# A minibinder along the sheet edge of a putative ADP-ribosylation factor

The starting design was a 64-residue minibinder that laid its third strand alongside a strand of the target, a putative eukaryotic ADP-ribosylation factor.

Target sequence: MGNWLSKILSVKKETRILMIGLDAAGKTTILYKLKIGDVVTTIPTIGFNLETIDYKNLHFNVWDIGGQNKLRPLWRYYYSGTNAIIFVVDSNDDSERLDEARVVLFNVLNDDYLKGVPLLIFANKHDLPHAKSVSEIVKGLMLSSIKDREWYCQTSCATNGDGLYEGLDWLSSRLE

Starting design: MRAELASWVEEFEGKTYYIVNAIYTLEEGGIIYRRIEEYQVDTEEEQKEMYKLVKEQAERVLNQ

Predicted starting complex, target first:
Amino acid sequence: MGNWLSKILSVKKETRILMIGLDAAGKTTILYKLKIGDVVTTIPTIGFNLETIDYKNLHFNVWDIGGQNKLRPLWRYYYSGTNAIIFVVDSNDDSERLDEARVVLFNVLNDDYLKGVPLLIFANKHDLPHAKSVSEIVKGLMLSSIKDREWYCQTSCATNGDGLYEGLDWLSSRLE
Amino acid sequence: MRAELASWVEEFEGKTYYIVNAIYTLEEGGIIYRRIEEYQVDTEEEQKEMYKLVKEQAERVLNQ
Repeated sequence: MGNWLSKILSVKKETRILMIGLDAAGKTTILYKLKIGDVVTTIPTIGFNLETIDYKNLHFNVWDIGGQNKLRPLWRYYYSGTNAIIFVVDSNDDSERLDEARVVLFNVLNDDYLKGVPLLIFANKHDLPHAKSVSEIVKGLMLSSIKDREWYCQTSCATNGDGLYEGLDWLSSRLE
Repeated sequence: MRAELASWVEEFEGKTYYIVNAIYTLEEGGIIYRRIEEYQVDTEEEQKEMYKLVKEQAERVLNQ
């Protein structure tokens, strides 16, 4: 079996993945580790910031959710056709930041375009000494209350790649 | 790398949104990377001013 990229590209249909999370949760590092987000730019940000990565039938929409959310007309463009959600959370964040992540997560899950879409949570930065356990993240994000879709919470360390392929293997089996 | 700018008006839930957009595109090894900078203002006059700022920013980025 090739790498995760090869596995997901073997799916017969166009595959759209929405990757979201608060700033600094590690989304860009994950993409870099998967060899699909290799460009470093210094573009100043003064507005809404979204990255997209297109390779054959694989399409990532990577969204750093924060700041003002007055762009509701454009949400349908970025959510429409989504086959999976990856939510990245910093396991070492304090409880206030974890609460913010929970609010963002449930706003996304309540969107009509995203109903029933499989959810992978990366509990990232799990290598840090004060990182919350997977059970603490599940409780803090209230993941057990999610009944309308399949979800999985995977601990990860994006800087060394730990947990990434395990989580993505789970997600890939939902996209077949 | 290239930049594409646009401005337009959206109607959504009874509100008018004045939008300016810059899309930076880089293609490398069959992978297309885009960064989308999107700005929302309250009036047509503000939209014109924002477009000018975004255009100047794009020119600076492309000259790096």

Binder residues I32, R34, I36 and E38 made backbone hydrogen bonds with target residues D54, T52, L50 and F48, respectively. The binder also covered the target loop around I43, and its first strand reached the target helix at P73. All structures and binding effects here were computed, not measured.

## The paired strand and its flanks

Step 1 combined F12E on the first strand with I31L and R34E on the third, and predicted binding was reduced. E12 still touched target P73, while L31 moved from target Y55 to I36 and I53. E34 kept its backbone pairing but lost the salt bridge to target D54. Placing like charges together may have hurt, though no change was isolated.

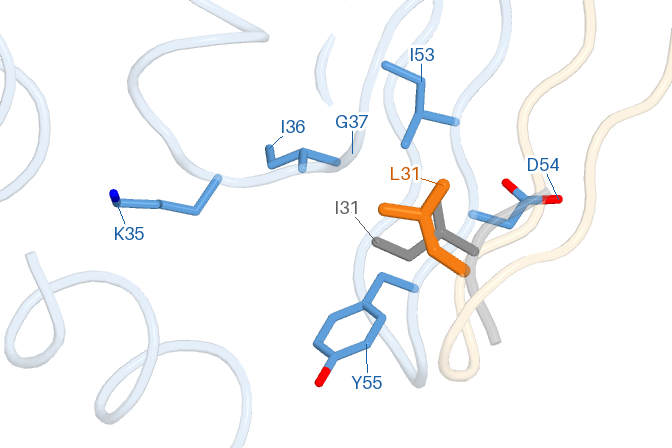
I31L near target I36, I53 and Y55, with the old side chain gray, the new one orange and target residues blue. In every panel, a dashed line is a polar contact in that particular model; the description keeps to bonds found in a majority of the models.

In step 2, Q40D at the end of the third strand left predicted binding unchanged. Glutamine had rested against target L71, whereas the shorter aspartate found no lasting partner, suggesting that this contact contributed little. The starting design stayed in place.

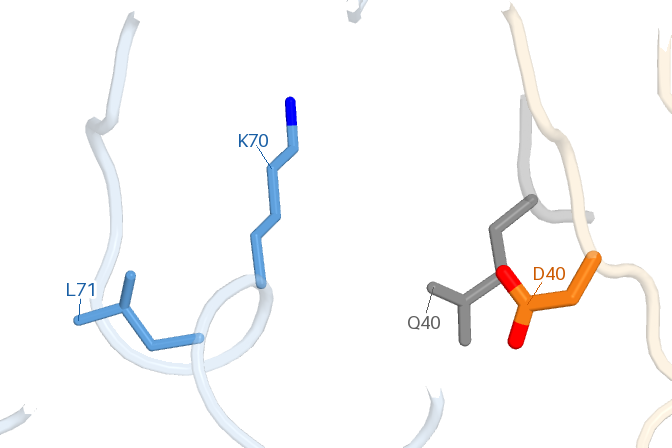
Q40D beside target K70 and L71.

F12Y, in step 3, scored level with the start. Phenylalanine had lain against target R72 and P73, and tyrosine lay against P73 and L74. Either ring can cover a proline, and the added hydroxyl brought no evident benefit.

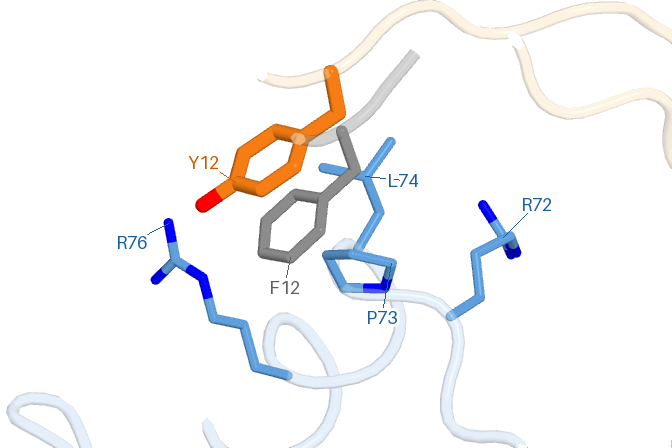
F12Y with target R72, P73, L74 and R76.

## Facing the target loop around I46

Step 4 tried Y39I on the third strand, with no predicted gain or loss. Isoleucine kept the contact with target I46 but not G47, so an aromatic ring seemed dispensable. The salt bridge from binder R35 to target E51 also disappeared, while binder Q57 reached target P44.

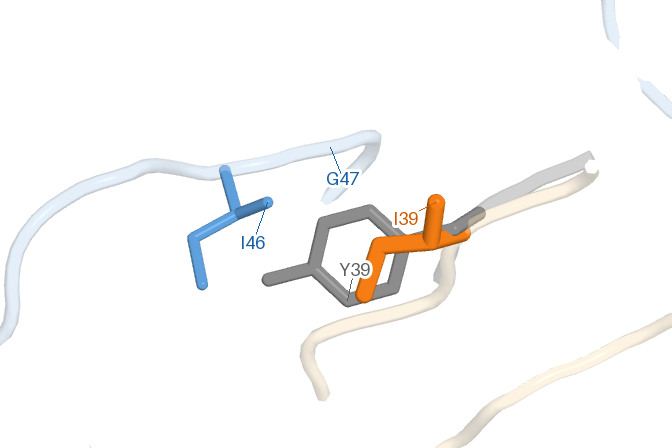
Y39I next to target I46 and G47.

With Y39T in step 5, predicted binding was again unchanged. Threonine, branched like isoleucine but smaller and polar, likewise touched target I46 and let go of G47. The position apparently did not need a large hydrophobic group in this design.

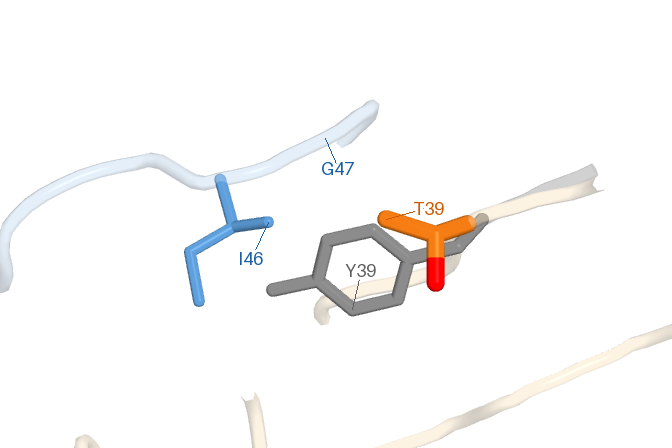
Y39T next to target I46 and G47.

Step 6 made E37N on the same strand and scored about the same as the start. Glutamate had hydrogen-bonded to target T45, while asparagine, whose amide can donate as well as accept, bonded to the backbone of target I46. One polar contact may simply have replaced another.

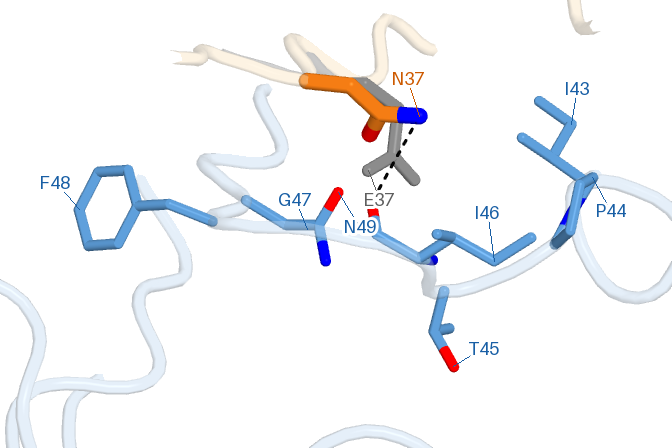
E37N along the target stretch from I43 to N49.

## The hydrophobic patch between strand and helix

E38P, on the third strand in step 7, made no difference to predicted binding. Proline has no backbone NH, and the hydrogen bond with target F48 vanished, but its ring touched target L71 as well as F48 and L74. The extra nonpolar contact may have offset the missing bond.

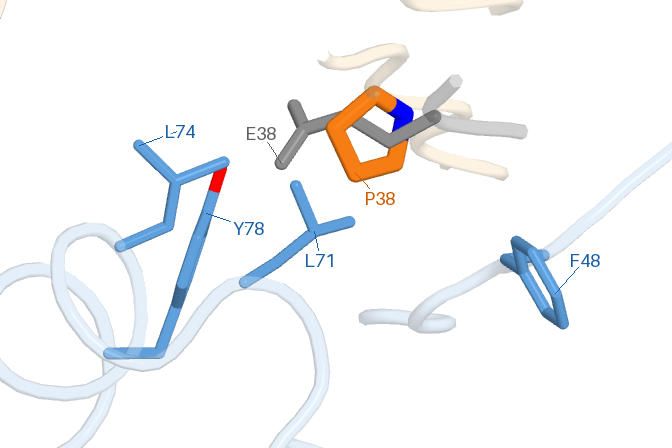
E38P among target F48, L71, L74 and Y78.

Step 8 brought together F12E, Y17S on the second strand and G30I in a loop, for a predicted loss. I30 gained packing against target Y55 and K56, but neither E12 nor S17 held on near target P73. The binder shifted and lost its backbone pairing with target F48. Removing both aromatics may have loosened that end, though the changes cannot be separated.

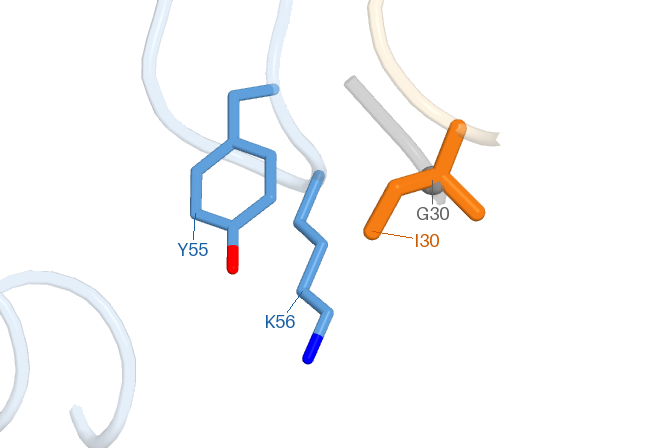
G30I beside target Y55 and K56.

Step 9 introduced E38Y, and predicted binding improved. Tyrosine preserved the backbone bond to target F48 and the packing against F48 and L74, added L71 and Y78, and hydrogen-bonded to Y78. Binder E10 also engaged target Y77. A ring with a polar tip probably suited this greasy patch better than a carboxylate, without sacrificing strand pairing as proline had. E38Y was carried forward in the best design so far.

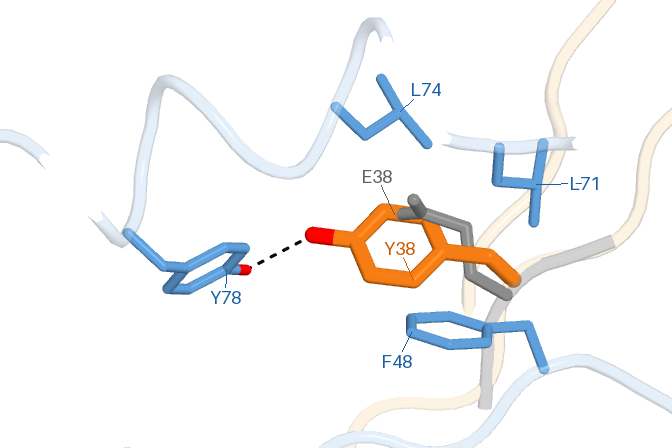
E38Y among target F48, L71, L74 and Y78.

## The middle of the strand and the outer contacts

Step 10 added F12W, R35V and Q40D to that design, and predicted binding was unchanged. W12 covered target R72 as well as P73, and D40 stayed against target L71. In the middle of the third strand, V35 gave up arginine's packing against target I43 and its salt bridge to E51, and only grazed the target. These changes were not kept.

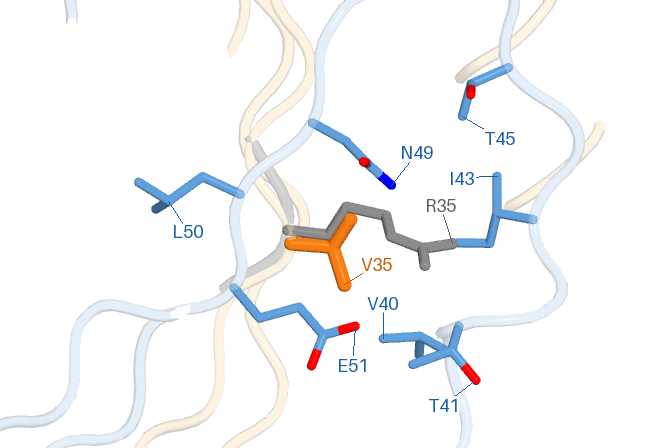
R35V near target I43, N49, L50 and E51.

In step 11, T25S on the second strand, with R34Q and R35V, scored below the best design so far. Position 25 made no stable contact before or after. The binder docked differently, with Q34 pairing with target M19 and V35 against target R16 and Y78. Losing both arginines, and their links to target D54 and E51, may have removed what kept the strand in register.

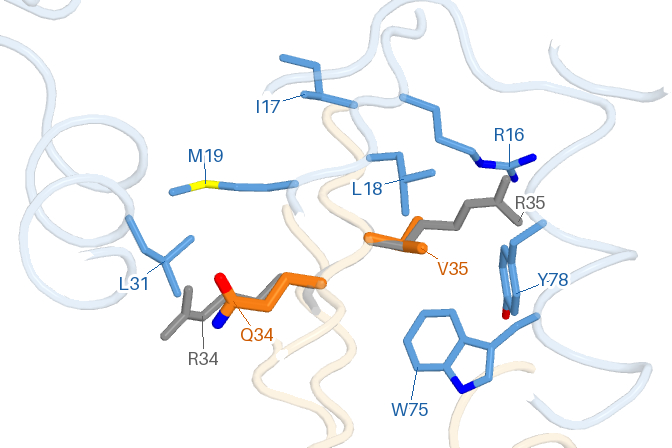
R35V and R34Q near target R16, M19 and Y78, with the old binder laid onto the new pose.

Step 12 retried Q40D alone, now alongside Y38, and gave neither a predicted gain nor a loss. Aspartate leaned on target L71 just as glutamine had, so the shorter, charged side chain seemed tolerated. It was not adopted at this step.

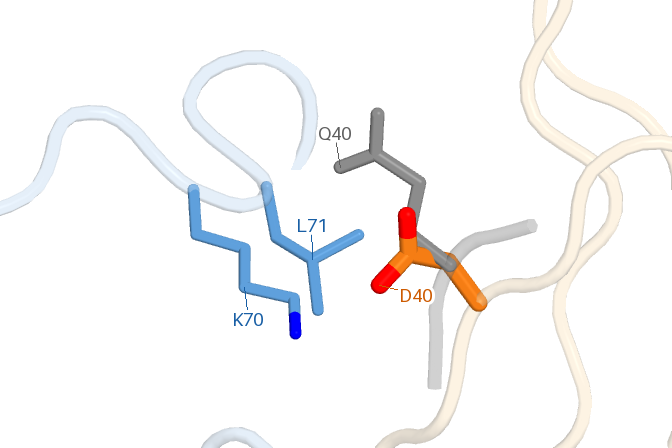
Q40D with target K70 and L71.

F12W alone, in step 13, scored on a par with the best design so far and was also set aside. The larger indole sat on target P73, like the phenyl ring before it, and picked up no new partner.

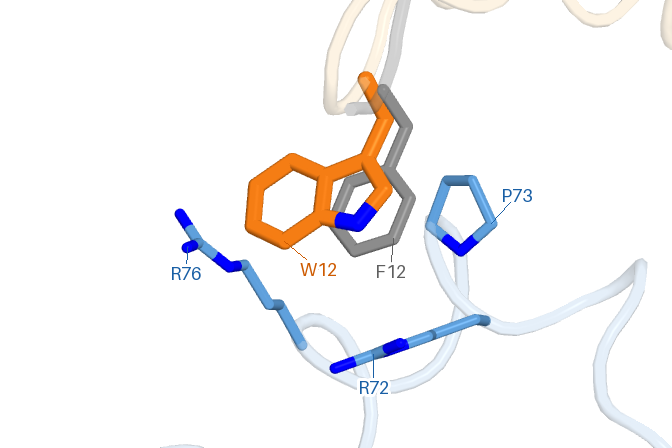
F12W near target R72, P73 and R76.

Step 14 combined F12E, I31V and R35V, and the predicted loss was large. The old side chains had touched target P73, I36, Y55, I43 and E51, spanning much of the site. The variant could not be placed reliably, so there were no new contacts to interpret.

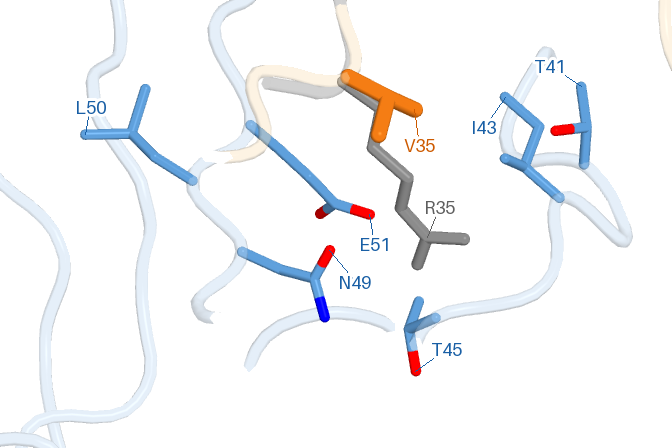
R35V near target I43, N49 and E51, with the variant laid onto the earlier design's pose.

Step 15 isolated R35V, which scored far below the best design so far. Again no trustworthy binding mode emerged. Valine lacks the reach and charge that let arginine lie along target I43 and pair with E51. Yet that salt bridge had vanished harmlessly in steps 4 and 5, so the long side chain's packing may have mattered more. The contacts do not explain why step 10 tolerated the same valine.

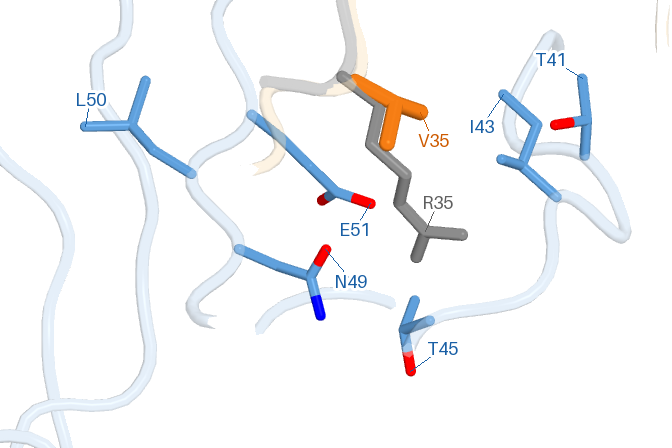
R35V with target T41, I43 and E51, the variant superimposed on the earlier design's pose.

Step 16 joined F12W, I31V and Q40D, producing a predicted gain. W12 spread from target P73 onto L74, V31 kept target Y55 while releasing target I36, and D40 added a salt bridge to target K70. Broader helix coverage and the charge pair are plausible reasons. However, F12W and Q40D had each been neutral and I31V was never tested alone, so the credit belongs to the set. All three were carried forward.

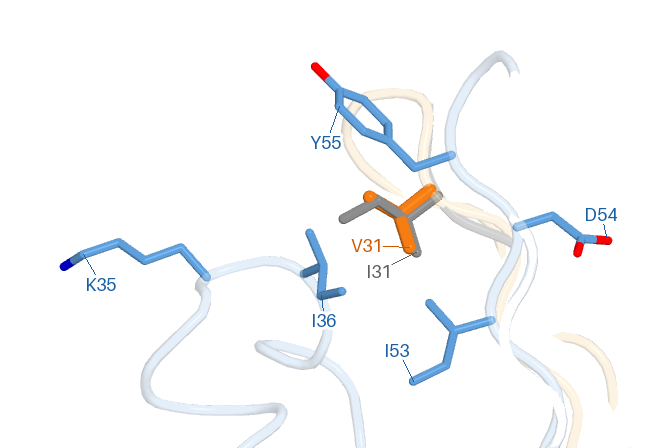
I31V near target I36, I53 and Y55.

## Where the target loop meets the strand

In step 17, Y39S sharply reduced predicted binding. Tyrosine had only brushed target T45, I46 and L71 in the best design so far, yet the serine variant had no reliable placement. Such light contacts do not account for the result, especially as threonine had been tolerated in the starting design.

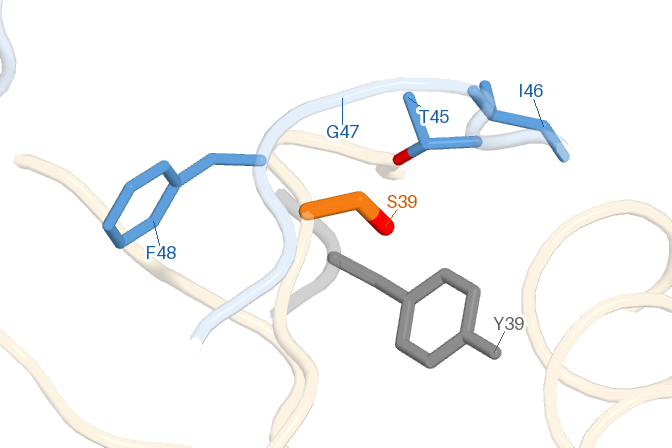
Y39S near target T45, I46, G47 and F48, with the variant laid onto the earlier design's pose.

Step 18 made L26K on the second strand together with R35A and Y38I, and scored far below the best design so far. K26 lost leucine's contact with target V39. A35 was too short to keep arginine's hold on target I43, N49 and E51. I38 touched target L71 and L74 but lost the hydrogen bonds to F48 and Y78. Any of these could have contributed.

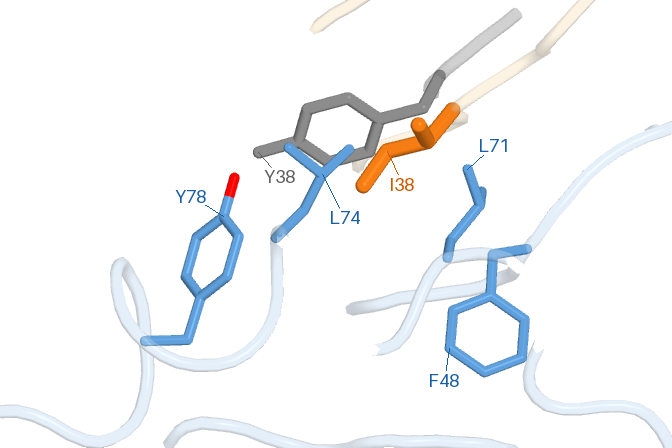
Y38I among target F48, L71, L74 and Y78.

With Y39G in step 19, predicted binding improved, and the change was kept. Glycine itself hardly met the target, but binder Y38 gained a backbone hydrogen bond with target G47, and binder E37 bonded to the backbone of target I46. The salt bridge from binder R35 to target E51 was lost. Glycine's backbone freedom may have let the strand follow the loop more closely, which would explain why isoleucine, threonine and serine brought no such gain.

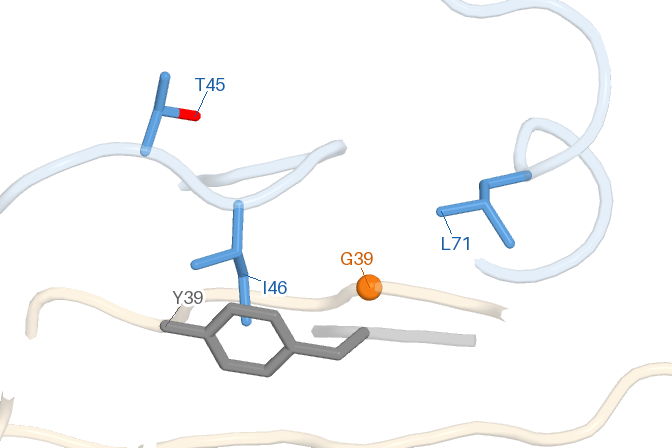
Y39G near target T45, I46 and L71.

## What this target wants from a binder

The best design overall carried F12W, I31V, E38Y, Y39G and Q40D, and scored far above the start.

Final design: MRAELASWVEEWEGKTYYIVNAIYTLEEGGVIYRRIEYGDVDTEEEQKEMYKLVKEQAERVLNQ

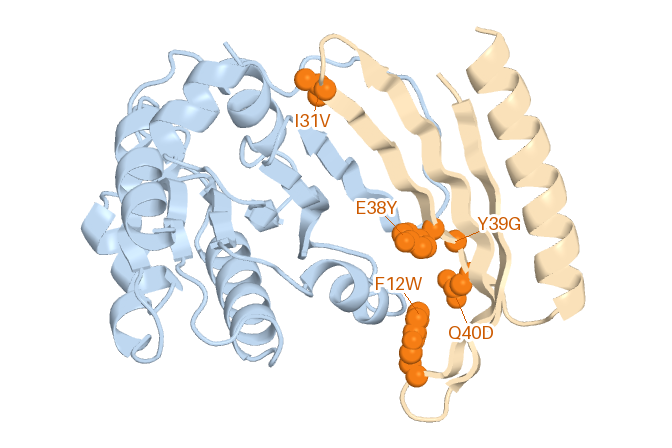
The whole final complex, with the target pale blue, the binder pale orange and side chains that differ from the start as orange spheres.

The predictions favored a binder strand paired through positions 32, 34, 36 and 38 with the target stretch from G47 to D54. The clearest individual gains came from tyrosine at 38, covering target F48 and L74 and bonding to Y78, and from glycine at 39 beside the target loop. Arginine was worth keeping at 35, apparently more for its reach to target I43 than for its salt bridge. Arginine at 34 complemented target D54 and leucine at 26 covered target V39, though neither was tested alone.

At the edges, the predictions favored an aromatic at 12 over target P73, a small hydrophobic residue at 31 against target Y55 and aspartate at 40 near target K70, with a gain seen only in combination.

They argued against serine at 39 and, in most combinations, a short side chain at 35. Every design with glutamate at 12 or without arginine at 34 also showed a predicted loss, although other changes always came with these.